# Swapping side chains on a nanobody against a MerR family regulator

The target was a MerR family transcriptional regulator from Gammaproteobacteria.

Target sequence: MTRKMQTVIRGEILEEEVVLTLGELCRVCRLPADELLVMVDEGIIEPLERGPTTQWRFHGASVRRVHRAVQLHRDLGVNWAGAALALELLEEMESLRQRLQRLEGHP

Starting nanobody, numbered sequentially along the chain: DVQLVESGGGLVQAGGSLRLSCAASGFTFSFYLMYWGRQAPGKGREWVSLIGRRGNKTAYASSVKGRFTISRDNAKNTLYLQMNNLKPEDTALYYCARLSLSLENPIIIPSNHWGQGTQVTVSS

The predicted pose of the binder on its target:
């Protein structure tokens, strides 16, 4: 599941600017739409604008969050709510580490 | 060495309560997310609950939500699971784990980060 997503989506610059439909996200992530819909409901990923699912667009960064949520789900056995919580806490930890590095640089 | 030691299991009648403990050593406990899982005979591993570093954010499997409460005491390096209104389907080996995940490099949690488990048996 992991390595081939990078070869389908070109370069880091293109990933930040790339906008994906739900169908394209399903294909890139190799997941059925009903699972991605659950991930939207749980806040793992978010469409750029609200509306009907046929009009949903996602930033390319959503691919990375889906990948990490799937790993948490498979490796820990958490449901999608548990994966969402784990992702949120991991992101908070990274923010705190960056803040700590800045504080250690104080004169 | 990282060590996790579960205790508090036993035999209890349906509707009863148990409190499980997981004593942690060999690492800075307050830096890690903590996890309870269980494995019933003839079934795969099932996640039960997850708790954040400070203990104020939690998540539960749907089968236990409202009946089980995860908590931690960072001063005692101990993780807890309060289990109320126990049912026969809660019968399992219960184990704790720490989570060491990285956003830069998604990590499969190594098996040596799991405890040995404590048996909970719920009779009807």
């Amino acid at each position: 599941m992991t390595r081939k997503m990078q070869t389908v989506i070109r370069g880091e610059i293109l990933e930040e600017e790339v906008v994906l439909t739900l169908g394209e996200l399903c294909r890139v992530c190799r997941l059925p739409a009903d699972e991605l819909l659950v991930m939207v409901d749980e806040g793992i990923i978010e469409p750029l604008e609200r509306g009907p699912t046929t009009q949903w667009r996602f930033h390319g960064a959503s691919v990375r969050r889906v990948h990490r949520a799937v790993q948490l789900h498979r490796d820990l056995g958490v449901n999608w709510a548990g994966a969402a919580l784990a992702l949120e806490l991991l992101e908070e930890m990274e923010s705190l580490r960056q803040r700590l590095q800045r504080l250690e640089g104080h004169p | 060495d990282v060590q996790l030691v579960e205790s508090g299991g036993g035999l209890v009648q349906a509707g009863g309560s148990l409190r499980l403990s997981c004593a942690a050593s060999g690492f800075t406990f307050s830096f890690y997310l903590m996890y309870w899982g269980r494995q019933a005979p003839g079934k795969g591993r099932e996640w039960v609950s997850l708790i954040g570093r400070r203990g104020n954010k939690t998540a539960y499997a749907s089968s236990v939500k409202g009946r089980f409460t995860i908590s931690r005491d960072n001063a005692k390096n101990t993780l807890y699971l309060q289990m109320n209104n126990l049912k026969p389907e809660d019968t399992a080996l219960y184990y704790c784990a720490r989570l060491s995940l990285s956003l830069e490099n998604p990590i499969i949690i190594p098996s040596n980060h799991w405890g040995q488990g404590t048996q909970v048996t719920v009779s009807s």

All structures and changes in binding were predicted computationally, and none was confirmed by measurement.

## P106R

Pro106, in the binder's CDR3 loop, grazed the target's Gln71. Following P106R, the binder was predicted to bind about as strongly as before, so the start remained the current lead. The arginine sat near the target's like-charged Arg64, a cost perhaps offset by a new salt bridge between binder Arg53 and target Glu92.

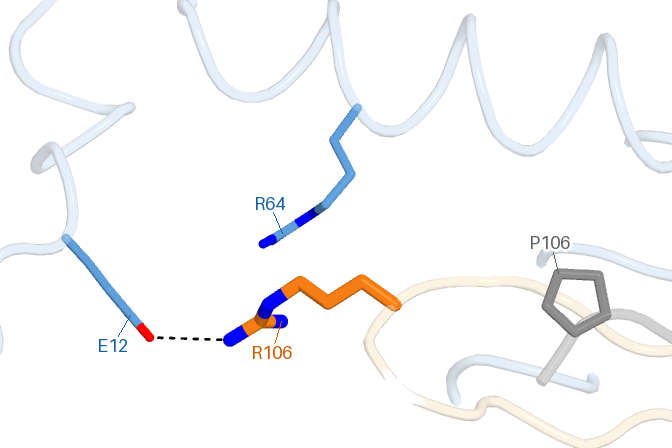
P106R near target Glu12 and Arg64, with the old side chain gray, the new one orange and target residues blue. In every panel, a dashed line is a polar contact in that particular model; only those that persist from model to model count as bonds in the text.

## L50V and R53V

In CDR2, Leu50 rested against target Leu85 and Ala86, and Arg53 against target Met93. Owing to these swaps, the modelled complex weakened, and both were dropped. The variant could not be placed reliably. Shorter side chains may have left gaps, though neither swap could be singled out.

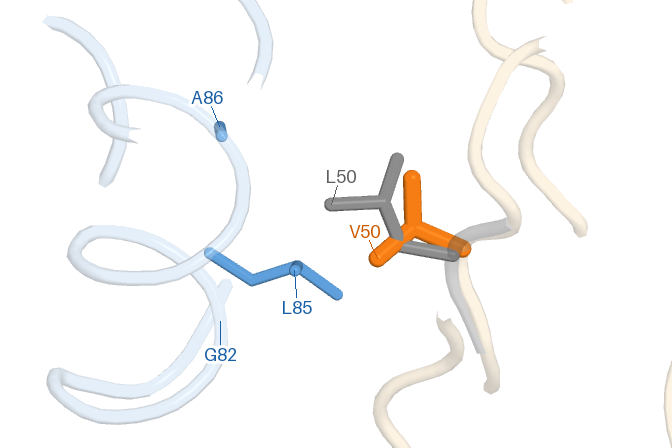
L50V overlaid on the earlier pose, with target Gly82, Leu85 and Ala86.

## G52L

Gly52 of CDR2 brushed the target's Leu89. What G52L produced was weaker predicted binding, and the current lead stood. No dependable pose emerged, so possibly a leucine lacked room in this arrangement of the loop.

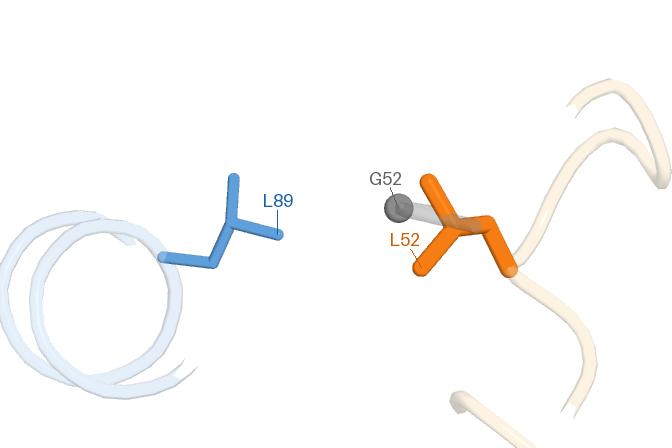
G52L beside target Leu89.

## R53P and P106G

Binder Arg53 lay against target Met93, while Pro106 just reached target Gln71. With both swaps, the variant outperformed the current lead in the predictions and replaced it.

The binder shifted, and Pro53 settled against target Leu89. Among other changes, binder Ala59 met target Ala81, and binder Leu101 took over from Leu50 at target Ala86. Proline stiffens a backbone and glycine loosens one, so either or both may have helped the loops reseat.

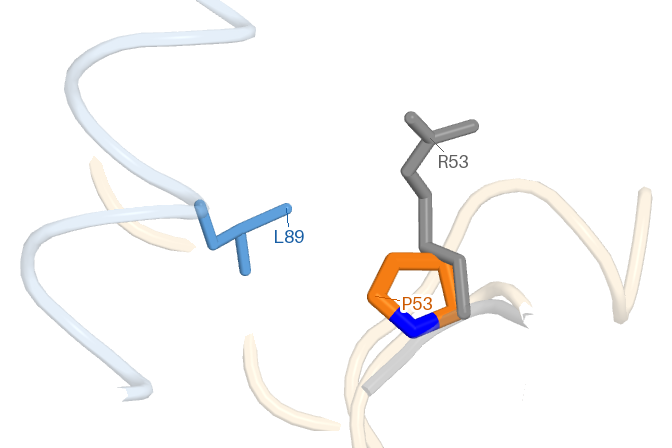
R53P with target Leu89, the old binder overlaid on the new pose.

## A59F

Ala59 of CDR2 now leaned on target Ala81. Taken on its own, A59F appeared to disfavor predicted binding heavily, and it was discarded. The model found no convincing placement, probably because a ring could not fit where a methyl group had met the target helix.

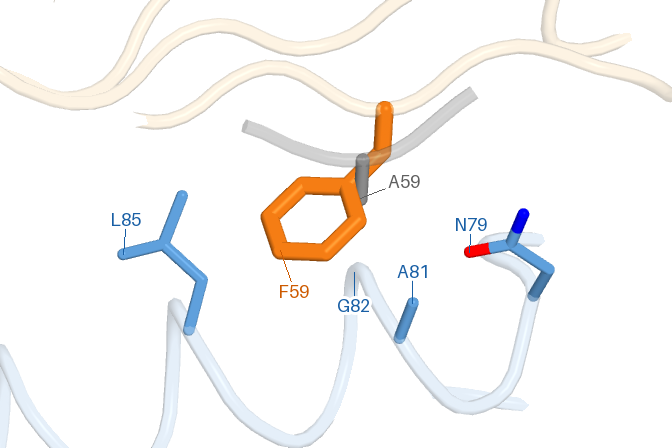
A59F among target Asn79, Ala81, Gly82 and Leu85.

## A59W and I107S

This variant changed the same alanine along with CDR3's Ile107, which skimmed target Gln71. Following the swaps, the binder was expected to bind far more weakly, and neither was kept. Its pose was uncertain. Crowding by tryptophan would fit the phenylalanine result, although the serine's share was not isolated.

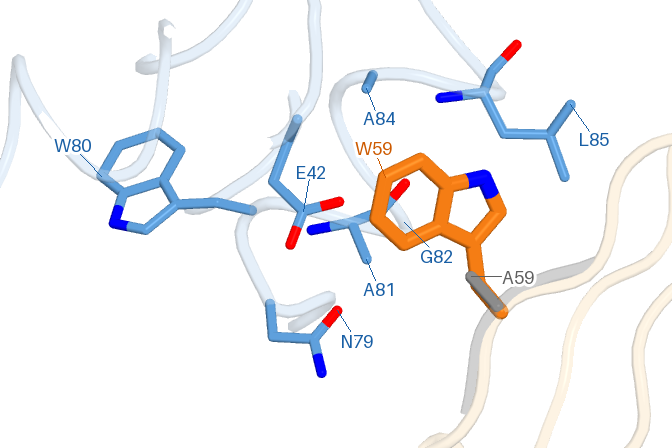
A59W overlaid on the earlier pose, with target residues including Asn79, Trp80, Ala81 and Leu85.

## I107E

Here Ile107, with its marginal contact to target Gln71, was changed alone. With I107E, the modelled complex held together about as before, and the current lead stayed. Glutamate made the same glancing contact, suggesting a position exposed enough to tolerate a charge.

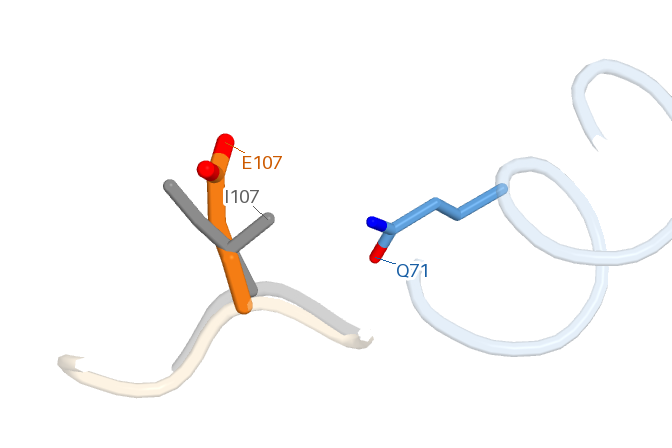
I107E beside target Gln71.

## I108E

Binder Ile108 nestled among target Arg68, Gln71, Leu72 and Leu90, and its backbone hydrogen-bonded to Gln71. What I108E produced was weaker computed binding, so isoleucine was retained.

The glutamate found no stable partner, the binder moved, and its Leu101 lost target Leu72 and Ala86. Unlike its neighbor, position 108 seemed to occupy a largely hydrophobic patch, where stripping water from a charge would be costly.

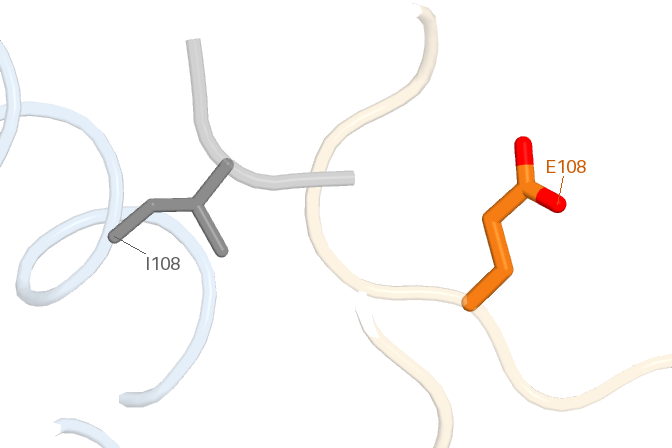
I108E with the old binder overlaid on the new pose and no target residue near enough to draw.

## L50V

In the current lead, Leu50 covered target Gly82 and Leu85. Assessed alone, L50V fell far short in the predictions and was rejected. No reliable pose remained. A glycine leaves a hollow on a helix surface, and valine was probably too short to fill it.

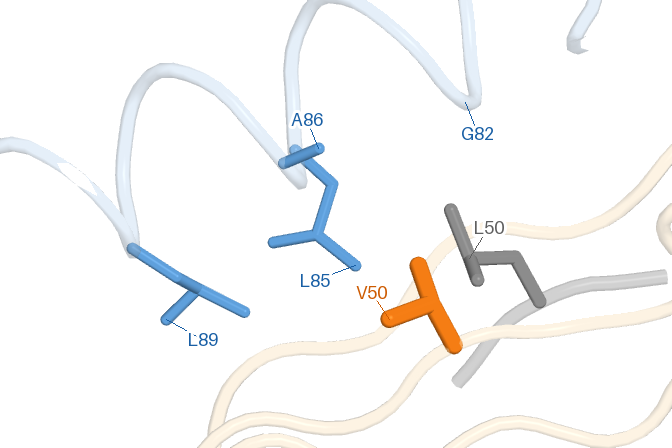
L50V facing target Gly82, Leu85, Ala86 and Leu89.

## L33K and I107T

Leu33 of CDR1 pressed against target Ala86 and Leu89, while Ile107 lightly touched target Gln71. Taken together, the swaps appeared to disfavor modelled binding severely, and both were left behind. The binder had no well-defined position. Since position 107 had tolerated glutamate, a charged lysine on the nonpolar helix face was the likelier cause, though it was not tested alone.

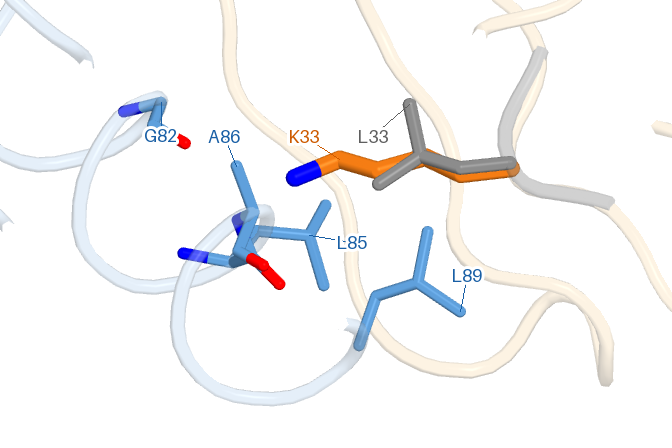
L33K overlaid on the earlier pose, with target Gly82, Leu85, Ala86 and Leu89.

## L50V and R54K

Binder Leu50 sat on target Gly82 and Leu85, and CDR2's Arg54 formed a salt bridge with target Glu92. Following these swaps, predicted binding was far weaker, and the current lead was unchanged. The complex could not be modelled with confidence. L50V alone had done similar damage, so this said little about the charge-preserving R54K.

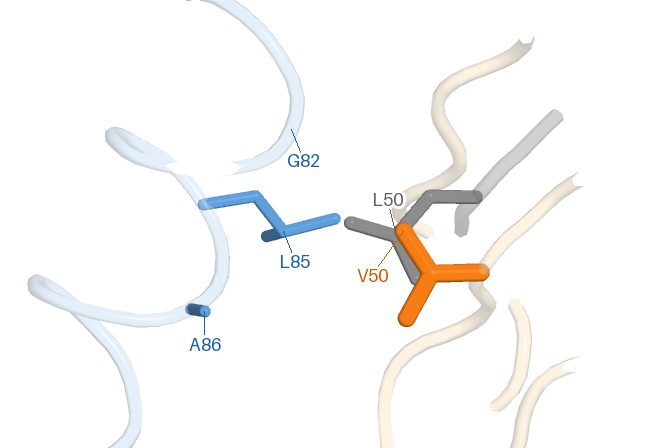
L50V with target Gly82, Leu85 and Ala86.

## L50Y

The same leucine over target Gly82 and Leu85 next became tyrosine. Owing to L50Y, the computed complex weakened sharply, and the swap was dropped. Again there was no trustworthy pose. With valine apparently too short and tyrosine probably too bulky or polar, this site seemed closely matched to leucine.

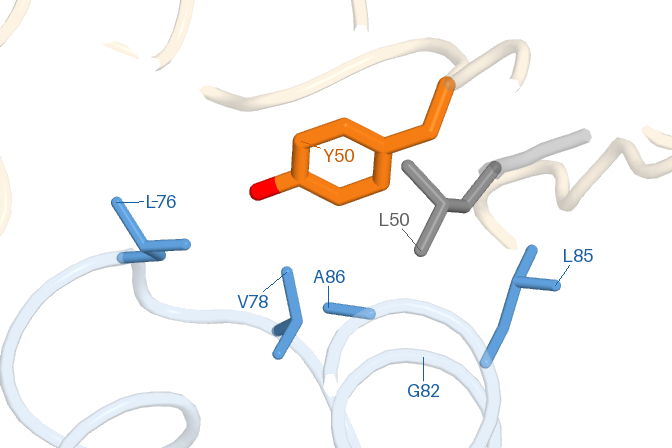
L50Y among target Leu76, Val78, Gly82, Leu85 and Ala86.

## G52L with Pro53 and Gly106 in place

In the current lead, Gly52 faintly contacted target Leu85 rather than Leu89. What G52L produced here was much tighter predicted binding, and the variant became the current lead.

Leu52 lay against target Leu85, plausibly burying hydrophobic surface that glycine had left open. The same swap had hurt the starting design, so the shift accompanying R53P and P106G may have made room for it. A swap's value can depend on the swaps made before it.

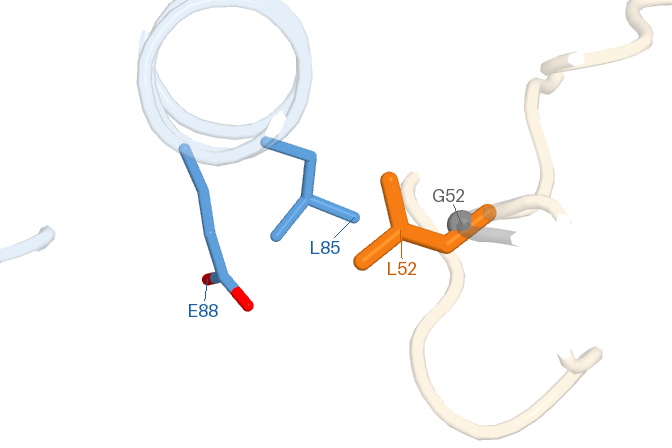
G52L beside target Leu85 and Glu88.

## K57E

Lys57 of CDR2 ran along target Leu85 and Glu88, forming a salt bridge with the latter. Assessed computationally, K57E underperformed the current lead and was set aside. Glutamate kept the Leu85 contact but put a negative charge beside Glu88, likely turning attraction into repulsion.

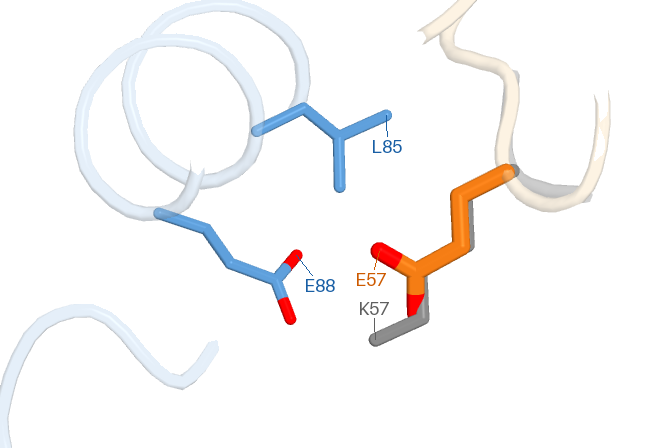
K57E with target Leu85 and Glu88.

## A59L

Binder Ala59 was tucked against target Ala81 and Leu85. Taken on its own, A59L appeared to disfavor predicted binding strongly, so alanine stayed. The variant had no clear docking position. All three larger residues tried here had fared badly, pointing to a shortage of space.

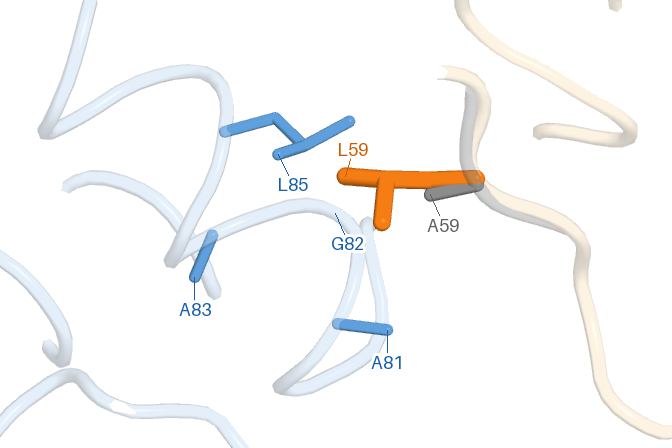
A59L overlaid on the earlier pose, with target Ala81, Gly82, Ala83 and Leu85.

## N112F

Asn112 of CDR3 had no consistent contact with the target. Following N112F, the binder was predicted to bind more strongly, and it became the current lead.

The ring reached target Leu76. Binder Leu101 also met that leucine and Tyr35 hydrogen-bonded to its backbone, while Ala59 lost touch with target Leu85. The gain probably came from a fuller hydrophobic cluster around Leu76.

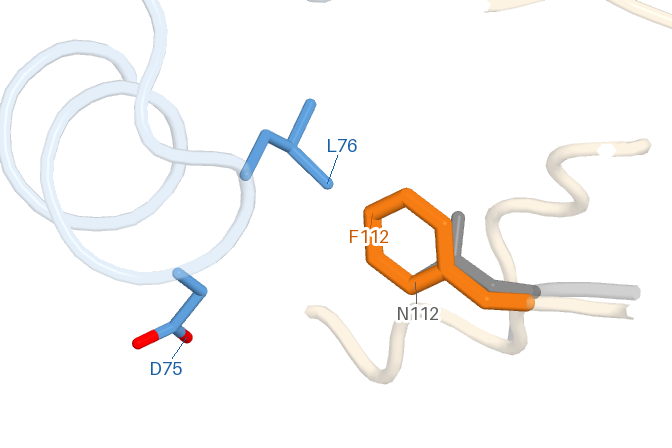
N112F beside target Asp75 and Leu76.

## L52M

Binder Leu52 rested on target Leu85. With L52M, the modelled complex remained about as strong as before, and leucine was kept. Methionine reached target Glu88 and Leu89 as well as Leu85, but the wider contact brought no clear benefit, perhaps because a more flexible side chain costs more to hold still.

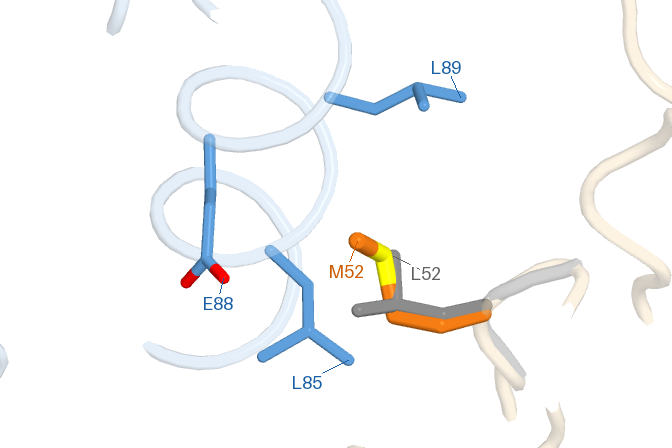
L52M with target Leu85, Glu88 and Leu89.

## The design with G52L, R53P, P106G and N112F

The best design overall carried these four swaps. It was predicted to bind far better than the start, with a confidently modelled interface.

Final sequence: DVQLVESGGGLVQAGGSLRLSCAASGFTFSFYLMYWGRQAPGKGREWVSLILPRGNKTAYASSVKGRFTISRDNAKNTLYLQMNNLKPEDTALYYCARLSLSLENGIIIPSFHWGQGTQVTVSS

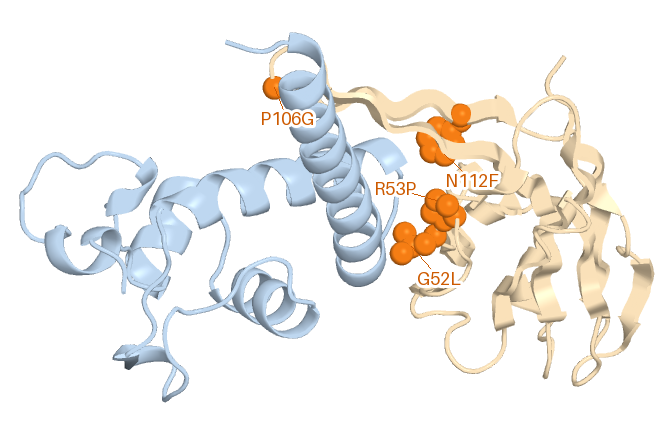
The final complex, with the target pale blue, the binder pale orange and side chains that differ from the start as orange spheres.

## What this target wants from a binder

The predictions favored hydrophobic coverage of two neighboring areas. Along the target helix from Ala81 to Leu89, the binder used Leu33, Trp47, Leu50, Leu52, Pro53 and Ala59. Fit mattered: position 50 preferred leucine, 59 preferred small alanine, and 52 accepted leucine or methionine once Pro53 and Gly106 were present.

Around target Leu72, Leu76 and Leu90, the models favored nonpolar CDR3 residues, with Leu99, Leu101, Ile108 and Pro110 joined by phenylalanine at 112. Polar contacts completed the interface, notably a positive residue at binder position 57 opposite target Glu88, and hydrogen bonds from Tyr35 to the target's Leu76 backbone and from the Tyr60 backbone to target Asn79.

The predictions argued against bulk at binder position 59, valine or tyrosine at 50, negative charge at 57 or 108, and probably lysine at 33. Charge was tolerated at 106 and 107, where the original side chains hardly reached the target.